# A nanobody against a UspA domain-containing protein

The surface this nanobody covers on its target, a UspA domain-containing protein, spans several β-strands with neighbouring loops and helices. All structures and outcomes here are computed, and none has been checked by experiment.

Target sequence: MSDNYLIVVGVDGSGGGRRALEWAVREAANRGGTVQAVASWRWDGIESDFVTVGTAAQERNRTVQMLDREIGELTRAVAAPVPVASEVVEGRAAEVLAAAARDADLLVLGSHGHSRFRHTVLGSVSEECVRKATCPVVVIPVPVPARSAAAEPALRG

Starting nanobody: EVQLVESGGGLVQPGGSLTLSCAASGFTVSKNIMAWYRQAPGKKRELVAGIYNNGNTLYMDSVKGRFTISRDNAKNSVYLQMNSLRAEDTAVYYCAAFPTLSSDDGSRRGYWGQGTLVTVSS

Backbone model:
Amino acid sequence: MSDNYLIVVGVDGSGGGRRALEWAVREAANRGGTVQAVASWRWDGIESDFVTVGTAAQERNRTVQMLDREIGELTRAVAAPVPVASEVVEGRAAEVLAAAARDADLLVLGSHGHSRFRHTVLGSVSEECVRKATCPVVVIPVPVPARSAAAEPALRG
Amino acid sequence: EVQLVESGGGLVQPGGSLTLSCAASGFTVSKNIMAWYRQAPGKKRELVAGIYNNGNTLYMDSVKGRFTISRDNAKNSVYLQMNSLRAEDTAVYYCAAFPTLSSDDGSRRGYWGQGTLVTVSS
């Protein structure tokens, strides 16, 4: 009865997460499927109990707002209508994503998350997800500045 | 068991209006993505309109401004108001539900109703 193609995509507000979300939506449209866009948040609560409670709620809300914004911007940018769920889950990103993908057809991630340009193939979240996932994983490359003067001497080989 | 029962289909003249209803049981409409799809003979099933768990809506381009999706959480139901109907709107319309992680209301691969026929003919 149900032949819905289910794609789970990790979204963290970075350019990598945006590229992954866009790819996932286009793939779901091609297959007649749906997307579950998953964002994780985590708060360790070690500073004080009163501040901890308020700060945790604020972090969750910030994550909800970030994810809704990313989905909304993408929906305007991509003409193909595809149902996209907004899913916010407390926990470590890789654990959350692997668990969310347990019954999915595909897990989609950016190769790197926020911020530091690294000379690595995968960031820590995507690497752990590839190891843990029980479905195919698509990793969308994040452009790395190829012409950095420091990096070119390192890559001379 | 999750069930979706569509109603409200029928024969209508071009330019007319029709309201489709989808009554849900076995899961909570407000916590999940609800959608209307349609399939004309010999064509692929296509998304017509969706309403997300956060209340945001989505429409295919050809129905924007003519169709409105809505839900009634107290009745656990979803509706499709179709105005300014055209011959190309003729199809079997299906209600679909896609449970979310947060709802834990069943398979996230989704559930489908049996469909209701809408015929637009003069």
């Amino acid at each position: 009865m149900s032949d819905n193609y289910l794609i789970v995509v990790g979204v963290d507000g970075s350019g990598g997460g945006r590229r992954a979300l866009e790819w996932a939506v286009r793939e779901a449209a091609n297959r007649g499927g749906t997307v579950q866009a998953v964002a994780s948040w985590r708060w360790d609560g070690i500073e004080s109990d009163f501040v901890t409670v308020g700060t945790a709620a604020q972090e969750r809300n910030r994550t909800v707002q970030m994810l809704d914004r990313e989905i909304g911007e993408l929906t305007r940018a991509v003409a193909a209508p595809v149902p996209v769920a907004s899913e916010v889950v407390e926990g470590r990103a890789a654990e959350v994503l692997a668990a969310a993908a347990r019954d999915a057809d595909l897990l989609v991630l950016g190769s790197h998350g926020h911020s530091r340009f690294r000379h690595t193939v995968l960031g820590s979240v995507s690497e752990e997800c590839v190891r843990k996932a029980t479905c195919p994983v698509v990793v969308i490359p994040v452009p790395v500045p190829a012409r950095s003067a420091a990096a070119e001497p390192a890559l001379r080989g | 068991e999750v069930q979706l029962v569509e109603s409200g289909g029928g024969l209508v003249q071009p330019g007319g209006s029709l309201t489709l209803s989808c009554a849900a049981s076995g899961f909570t409409v407000s916590k999940n993505i609800m959608a209307w799809y349609r399939q004309a003979p010999g064509k692929k099933r296509e998304l017509v309109a969706g309403i997300y768990n956060n209340g945001n809506t989505l429409y295919m381009d050809s129905v924007k401004g003519r169709f409105t999706i809505s839900r009634d959480n107290a009745k656990n139901s979803v509706y499709l108001q179709m105005n300014s109907l055209r011959a190309e709107d003729t199809a079997v319309y299906y209600c679909a539900a896609f449970p979310t992680l947060s709802s834990d209301d069943g398979s996230r691969r989704g559930y489908w109703g049996q469909g209701t026929l809408v015929t637009v003919s003069s």

Numbering is sequential along each chain, not by an antibody scheme. Each variant is made from the incumbent, the best design so far, and compared with it.

## The proline loop and the CDR3 rim

Problem: Binder Leu58, in CDR2, rests on target Pro81, while Ser102, in CDR3, has no steady partner. What do Leu58→Phe and Ser102→Thr do?

Solution: The modelled interaction gets stronger, and both are kept. Phe58 covers target Pro81, Val82 and Pro83, while Thr102 remains unengaged. The broader ring plausibly helps, though this variant cannot separate the substitutions.

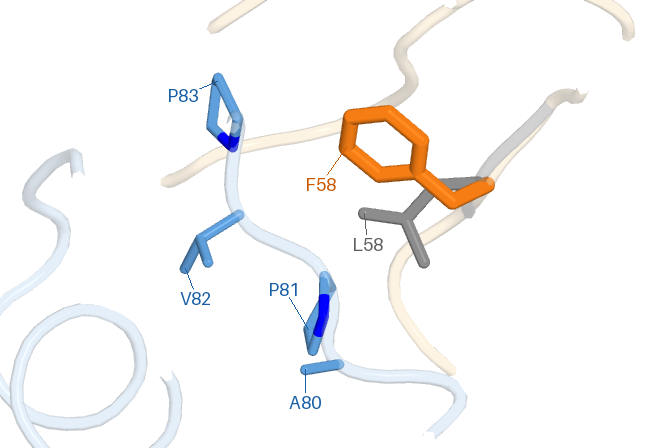
Leu58→Phe beside target Pro81 to Pro83, with the old side chain gray, the new orange and target residues blue. Here and below, any dashes link polar atoms that lie close in one sampled model; only those that persist from model to model count as bonds in the text.

Problem: Binder Phe58 now spans those three loop residues. What follows from Phe58→Ser?

Solution: Affinity is expected to fall sharply. Serine reaches only target Pro81, probably being too small and polar to cover the loop.

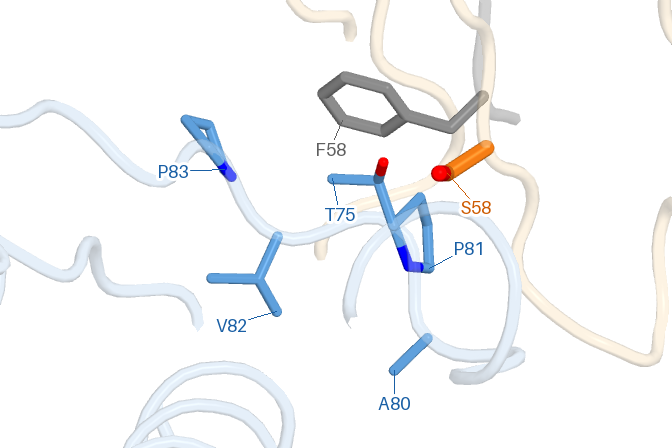
Phe58→Ser near target Thr75 and Ala80 to Pro83.

Problem: Binder Asp105, in CDR3, makes no lasting contact. How does Asp105→Pro fare?

Solution: It is expected to enhance affinity and joins the incumbent. Proline grazes target Asp103, while binder Thr100 gains contact with target Ala85 and replaces binder Pro99 in bonding to target Ser86's backbone. Stiffening CDR3 or removing a repelled charge may explain the gain.

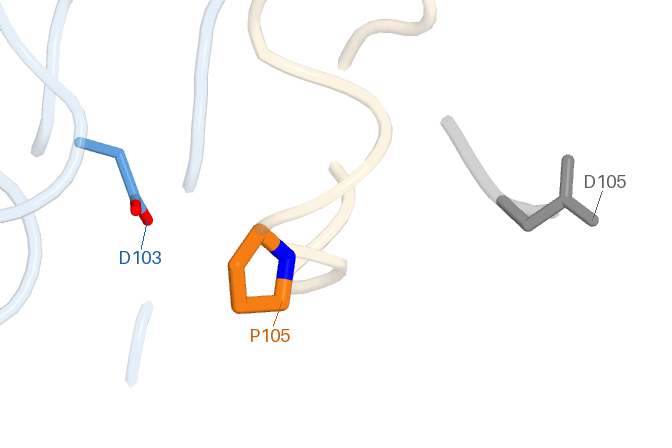
Binder Asp105→Pro near target Asp103.

Problem: Binder Phe58 covers the proline loop, and Pro99, in CDR3, brushes target Ala85. What about Phe58→Trp with Pro99→Gly?

Solution: The modelled interaction gets much weaker. Tryptophan holds only target Pro81, and glycine makes faint contacts. An oversized ring, a looser CDR3 or both could be responsible.

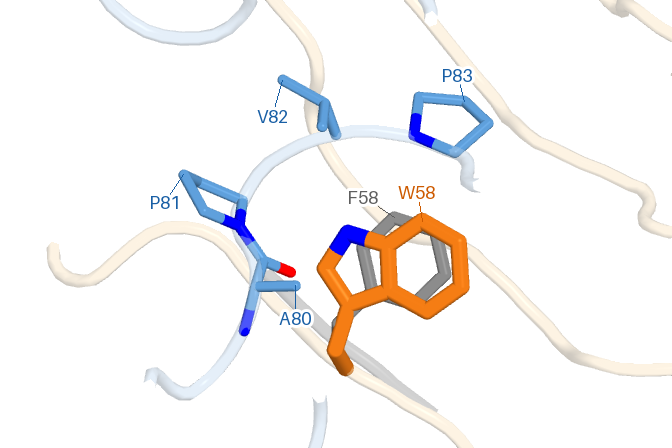
Phe58→Trp beside target Ala80 to Pro83.

## Along the target's strand

Problem: Binder Ile33, in CDR1, lies against target Ala85. What does Ile33→Val change?

Solution: The modelled interaction strengthens, making this the incumbent. Valine sits on target Pro83. Binder Tyr37 gains a hydrogen bond to target Asn4 and binder Pro99 regains its backbone bond, while binder Tyr52 and Thr100 each lose one. The smaller side chain may let the surfaces settle differently.

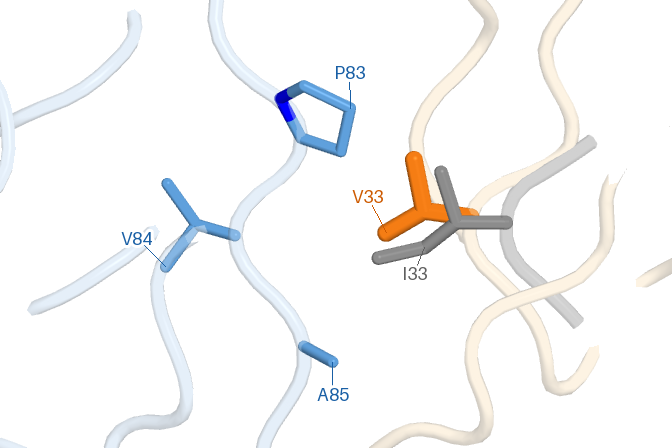
Ile33→Val beside target Pro83, Val84 and Ala85.

Problem: Binder Thr100 now only skims target Val84, Ala85 and Ser86. How does Thr100→Val compare?

Solution: Predicted affinity is essentially unchanged, so threonine stays. Valine skims the same residues, suggesting that the hydroxyl contributes little.

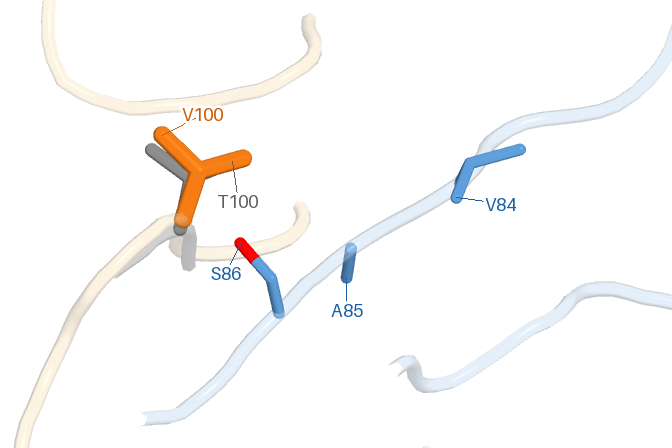
Thr100→Val beside target Val84, Ala85 and Ser86.

Problem: Binder Val33 leans on target Pro83. What happens with Val33→Pro?

Solution: This is expected to reduce affinity greatly. Proline leaves Pro83 and just reaches target Val84; its constrained backbone may also distort CDR1.

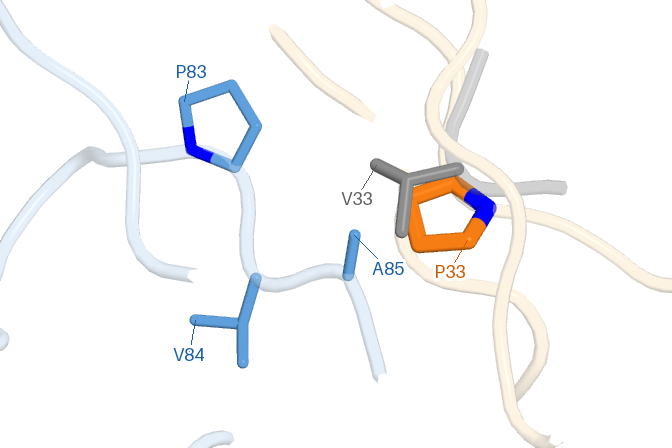
Val33→Pro beside target Pro83, Val84 and Ala85.

Problem: Binder Ser103, in CDR3, lightly touches target Val88 and Val89. What does Ser103→Asn do?

Solution: The modelled interaction holds about level, and the incumbent stands. Asparagine makes the same light contacts, as befits a peripheral position.

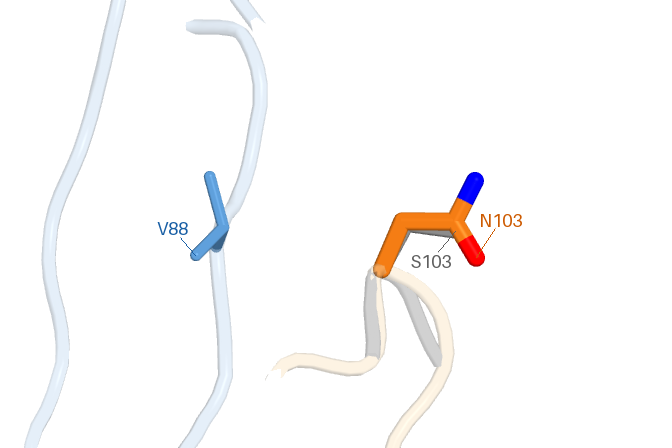
Ser103→Asn near target Val88.

## The helix, the acidic patch and the loop

Problem: In CDR3, Leu101 nestles against target Val64, Leu67 and Asp68. Binder Arg109 contacts target Asp3 and Leu6, bonds to the Asn4 and Asp103 backbones, and forms a salt bridge with target Asp105. What follows from Leu101→Lys with Arg109→Tyr?

Solution: A much weaker modelled interaction results. Lysine gains a salt bridge to Asp68 but leaves Leu67, and tyrosine loses the Asp105 bridge and the Asn4 bond. The new ion pair apparently cannot offset the combined losses.

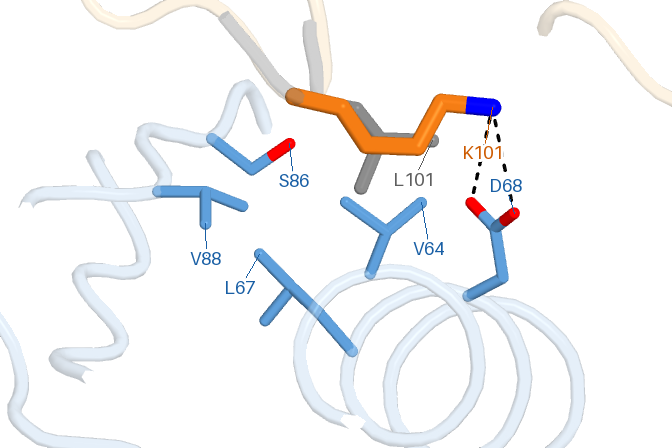
Leu101→Lys among target Val64, Leu67, Asp68 and Ser86.

Problem: Binder Phe58 covers the proline loop, while Thr102 now rests on target Glu87 and pairs backbones with target Val88. How do Phe58→Trp and Thr102→Leu fare?

Solution: Together they are expected to reduce affinity substantially. Tryptophan again keeps only target Pro81, and leucine has no stable contact. Either loss could matter.

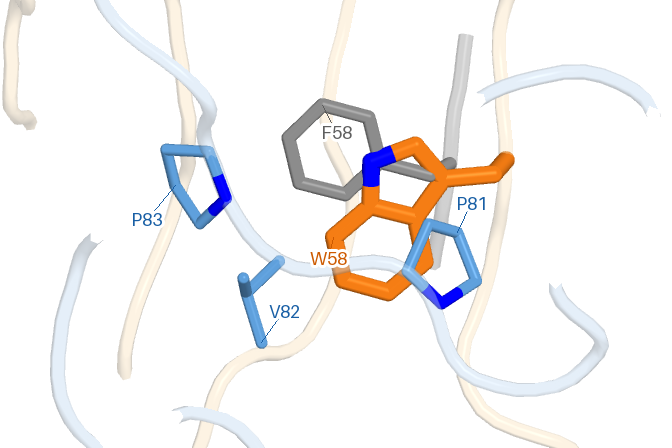
Phe58→Trp beside target Pro81, Val82 and Pro83.

Problem: Binder Arg108, in CDR3, lies over target Gln36 and Ala100, forming salt bridges with Glu87 and Asp103. What if Arg108→Gln accompanies Phe58→Val at the proline loop?

Solution: The modelled interaction gets far weaker. The binder shifts, glutamine loses both bridges, and valine reaches only target Pro81. Lost charge and lost nonpolar coverage may both contribute.

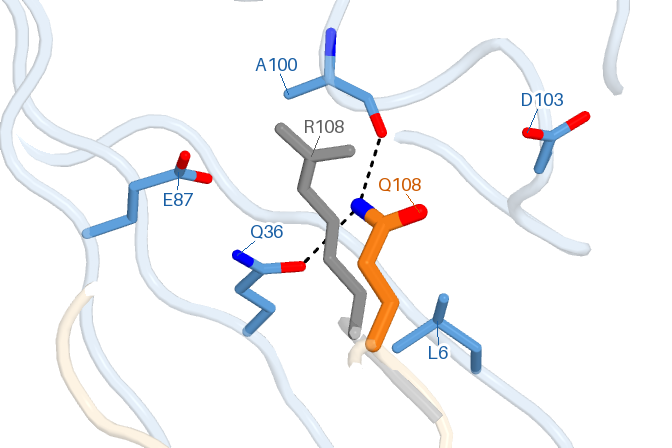
Arg108→Gln among target Gln36, Glu87, Ala100 and Asp103.

## The central strand and its nonpolar flanks

Problem: Binder Thr100 skims the target strand, where binder Thr102 engages Glu87 and Val88. What do Thr100→Ser and Thr102→Ser do?

Solution: They are expected to reduce affinity. Both serines touch only lightly, and the backbone bond to target Val88 disappears. Threonine's branching may help keep this segment extended, though neither substitution is isolated.

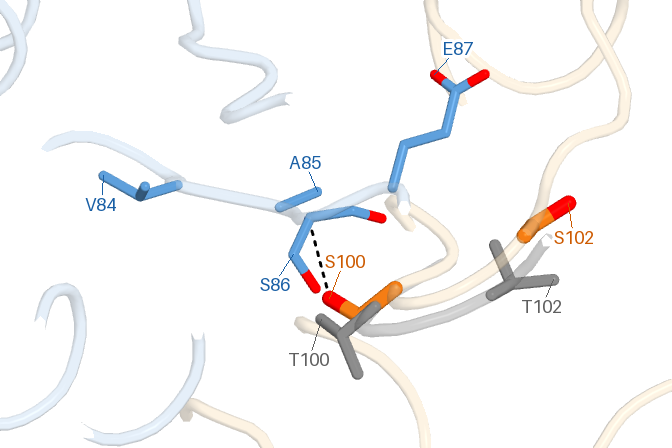
Thr100→Ser and Thr102→Ser along target Val84 to Glu87.

Problem: Binder Phe98, in CDR3, presses on target Thr34 and Pro83. How does Phe98→Leu compare?

Solution: The modelled interaction weakens greatly. Leucine keeps both partners and adds target Ala85, so local contacts do not explain it. Binder Tyr37, Arg45 and Pro99 lose hydrogen bonds, suggesting that the ring helps position the wider interface.

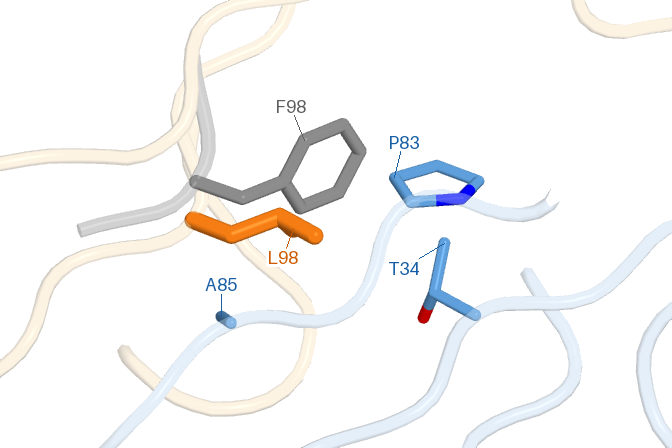
Phe98→Leu beside target Thr34, Pro83 and Ala85.

Problem: Binder Leu101 meets the target helix while its backbone bonds to target Ser86. What about Leu101→Pro?

Solution: Lower affinity is expected. Proline retains only target Val64, and the Ser86 bonds vanish, probably because it lacks both leucine's reach and an amide hydrogen.

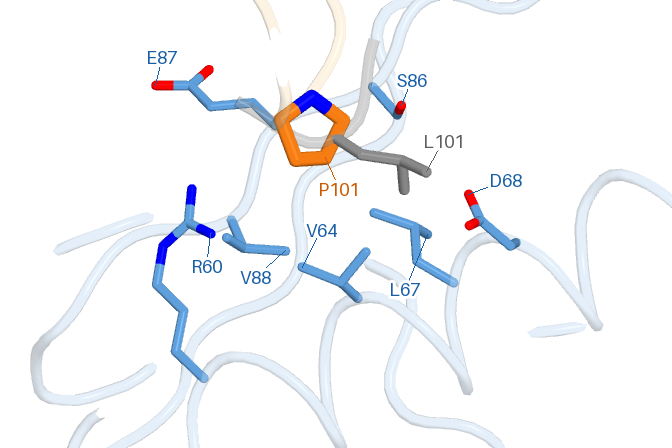
Leu101→Pro among target Val64, Leu67, Asp68 and Ser86.

Problem: Binder Pro99 shares a backbone hydrogen bond with target Ser86. What does Pro99→His change?

Solution: The modelled interaction gets weaker. Histidine loses that bond, and binder Leu101 loses some helix contacts. Proline's rigidity may hold CDR3 in register.

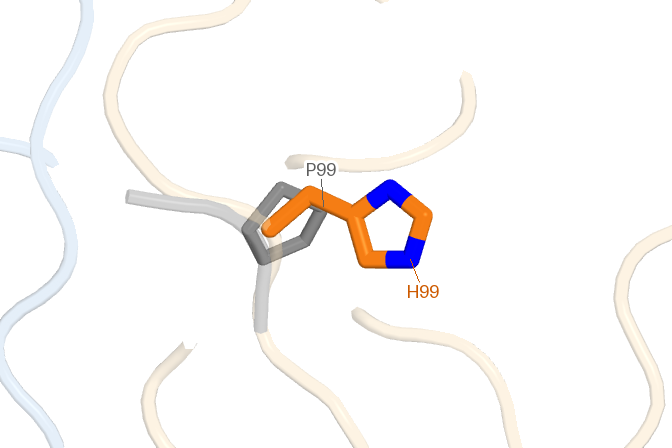
Pro99→His, with no target residue near enough to draw.

Problem: Binder Phe58 lies across target Pro81, Val82 and Pro83. What happens with Phe58→Leu?

Solution: This is expected to reduce affinity markedly. Leucine touches only Pro81, and binder Tyr37 and Arg45 lose their hydrogen bonds. With Thr102 retained, this variant isolates the value of phenylalanine, whose flat ring likely suits the prolines.

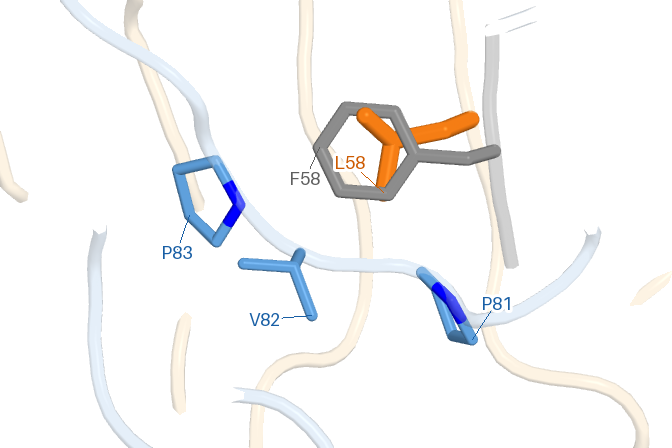
Phe58→Leu beside target Pro81, Val82 and Pro83.

Problem: Binder Phe98 sits against target Thr34 and Pro83. How does Phe98→Tyr fare?

Solution: Predicted affinity stays about the same, and phenylalanine remains. Tyrosine keeps both contacts, consistent with the aromatic ring being what matters.

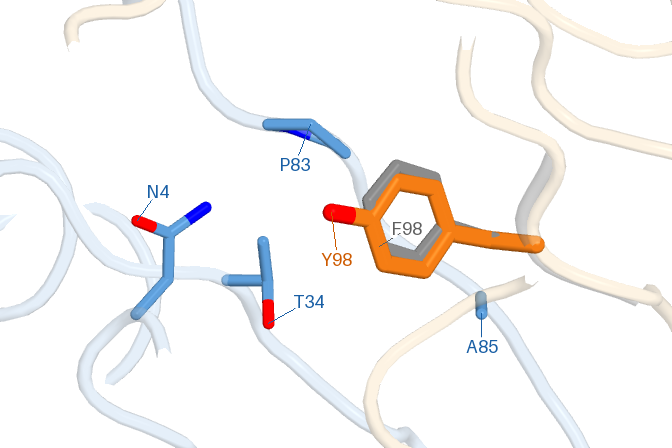
Phe98→Tyr near target Asn4, Thr34, Pro83 and Ala85.

## The whole interface

The best design carries Ile33→Val, Leu58→Phe, Ser102→Thr and Asp105→Pro, and its modelled interaction is far stronger than the starting nanobody's.

Final sequence: EVQLVESGGGLVQPGGSLTLSCAASGFTVSKNVMAWYRQAPGKKRELVAGIYNNGNTFYMDSVKGRFTISRDNAKNSVYLQMNSLRAEDTAVYYCAAFPTLTSDPGSRRGYWGQGTLVTVSS

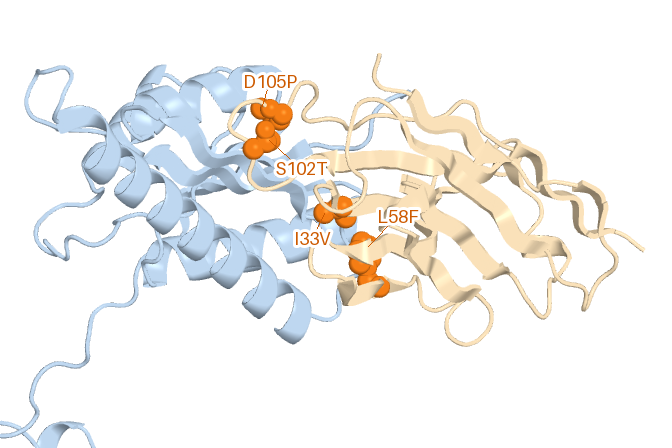
The final complex, with the target pale blue, the binder pale orange and the changed side chains as orange spheres.

Around target Pro81 to Pro83, the predictions favor closely fitted side chains: phenylalanine at binder position 58, valine at 33, and phenylalanine or tyrosine at 98. Along target Ser86 to Val88, they favor backbone pairing through binder Pro99, Leu101 and Thr102, with the leucine reaching the helix and proline preferred to aspartate at 105. Binder Arg108 and Arg109 complement target Glu87, Asp103 and Asp105, although each is replaced only alongside another substitution. Binder positions 100 and 103 tolerate valine and asparagine, respectively.

The predictions disfavor smaller side chains at binder position 58, leucine at 98, histidine at 99, and proline at 33 or 101. On the less certain evidence of paired substitutions, they also disfavor tryptophan at 58 and losing either arginine.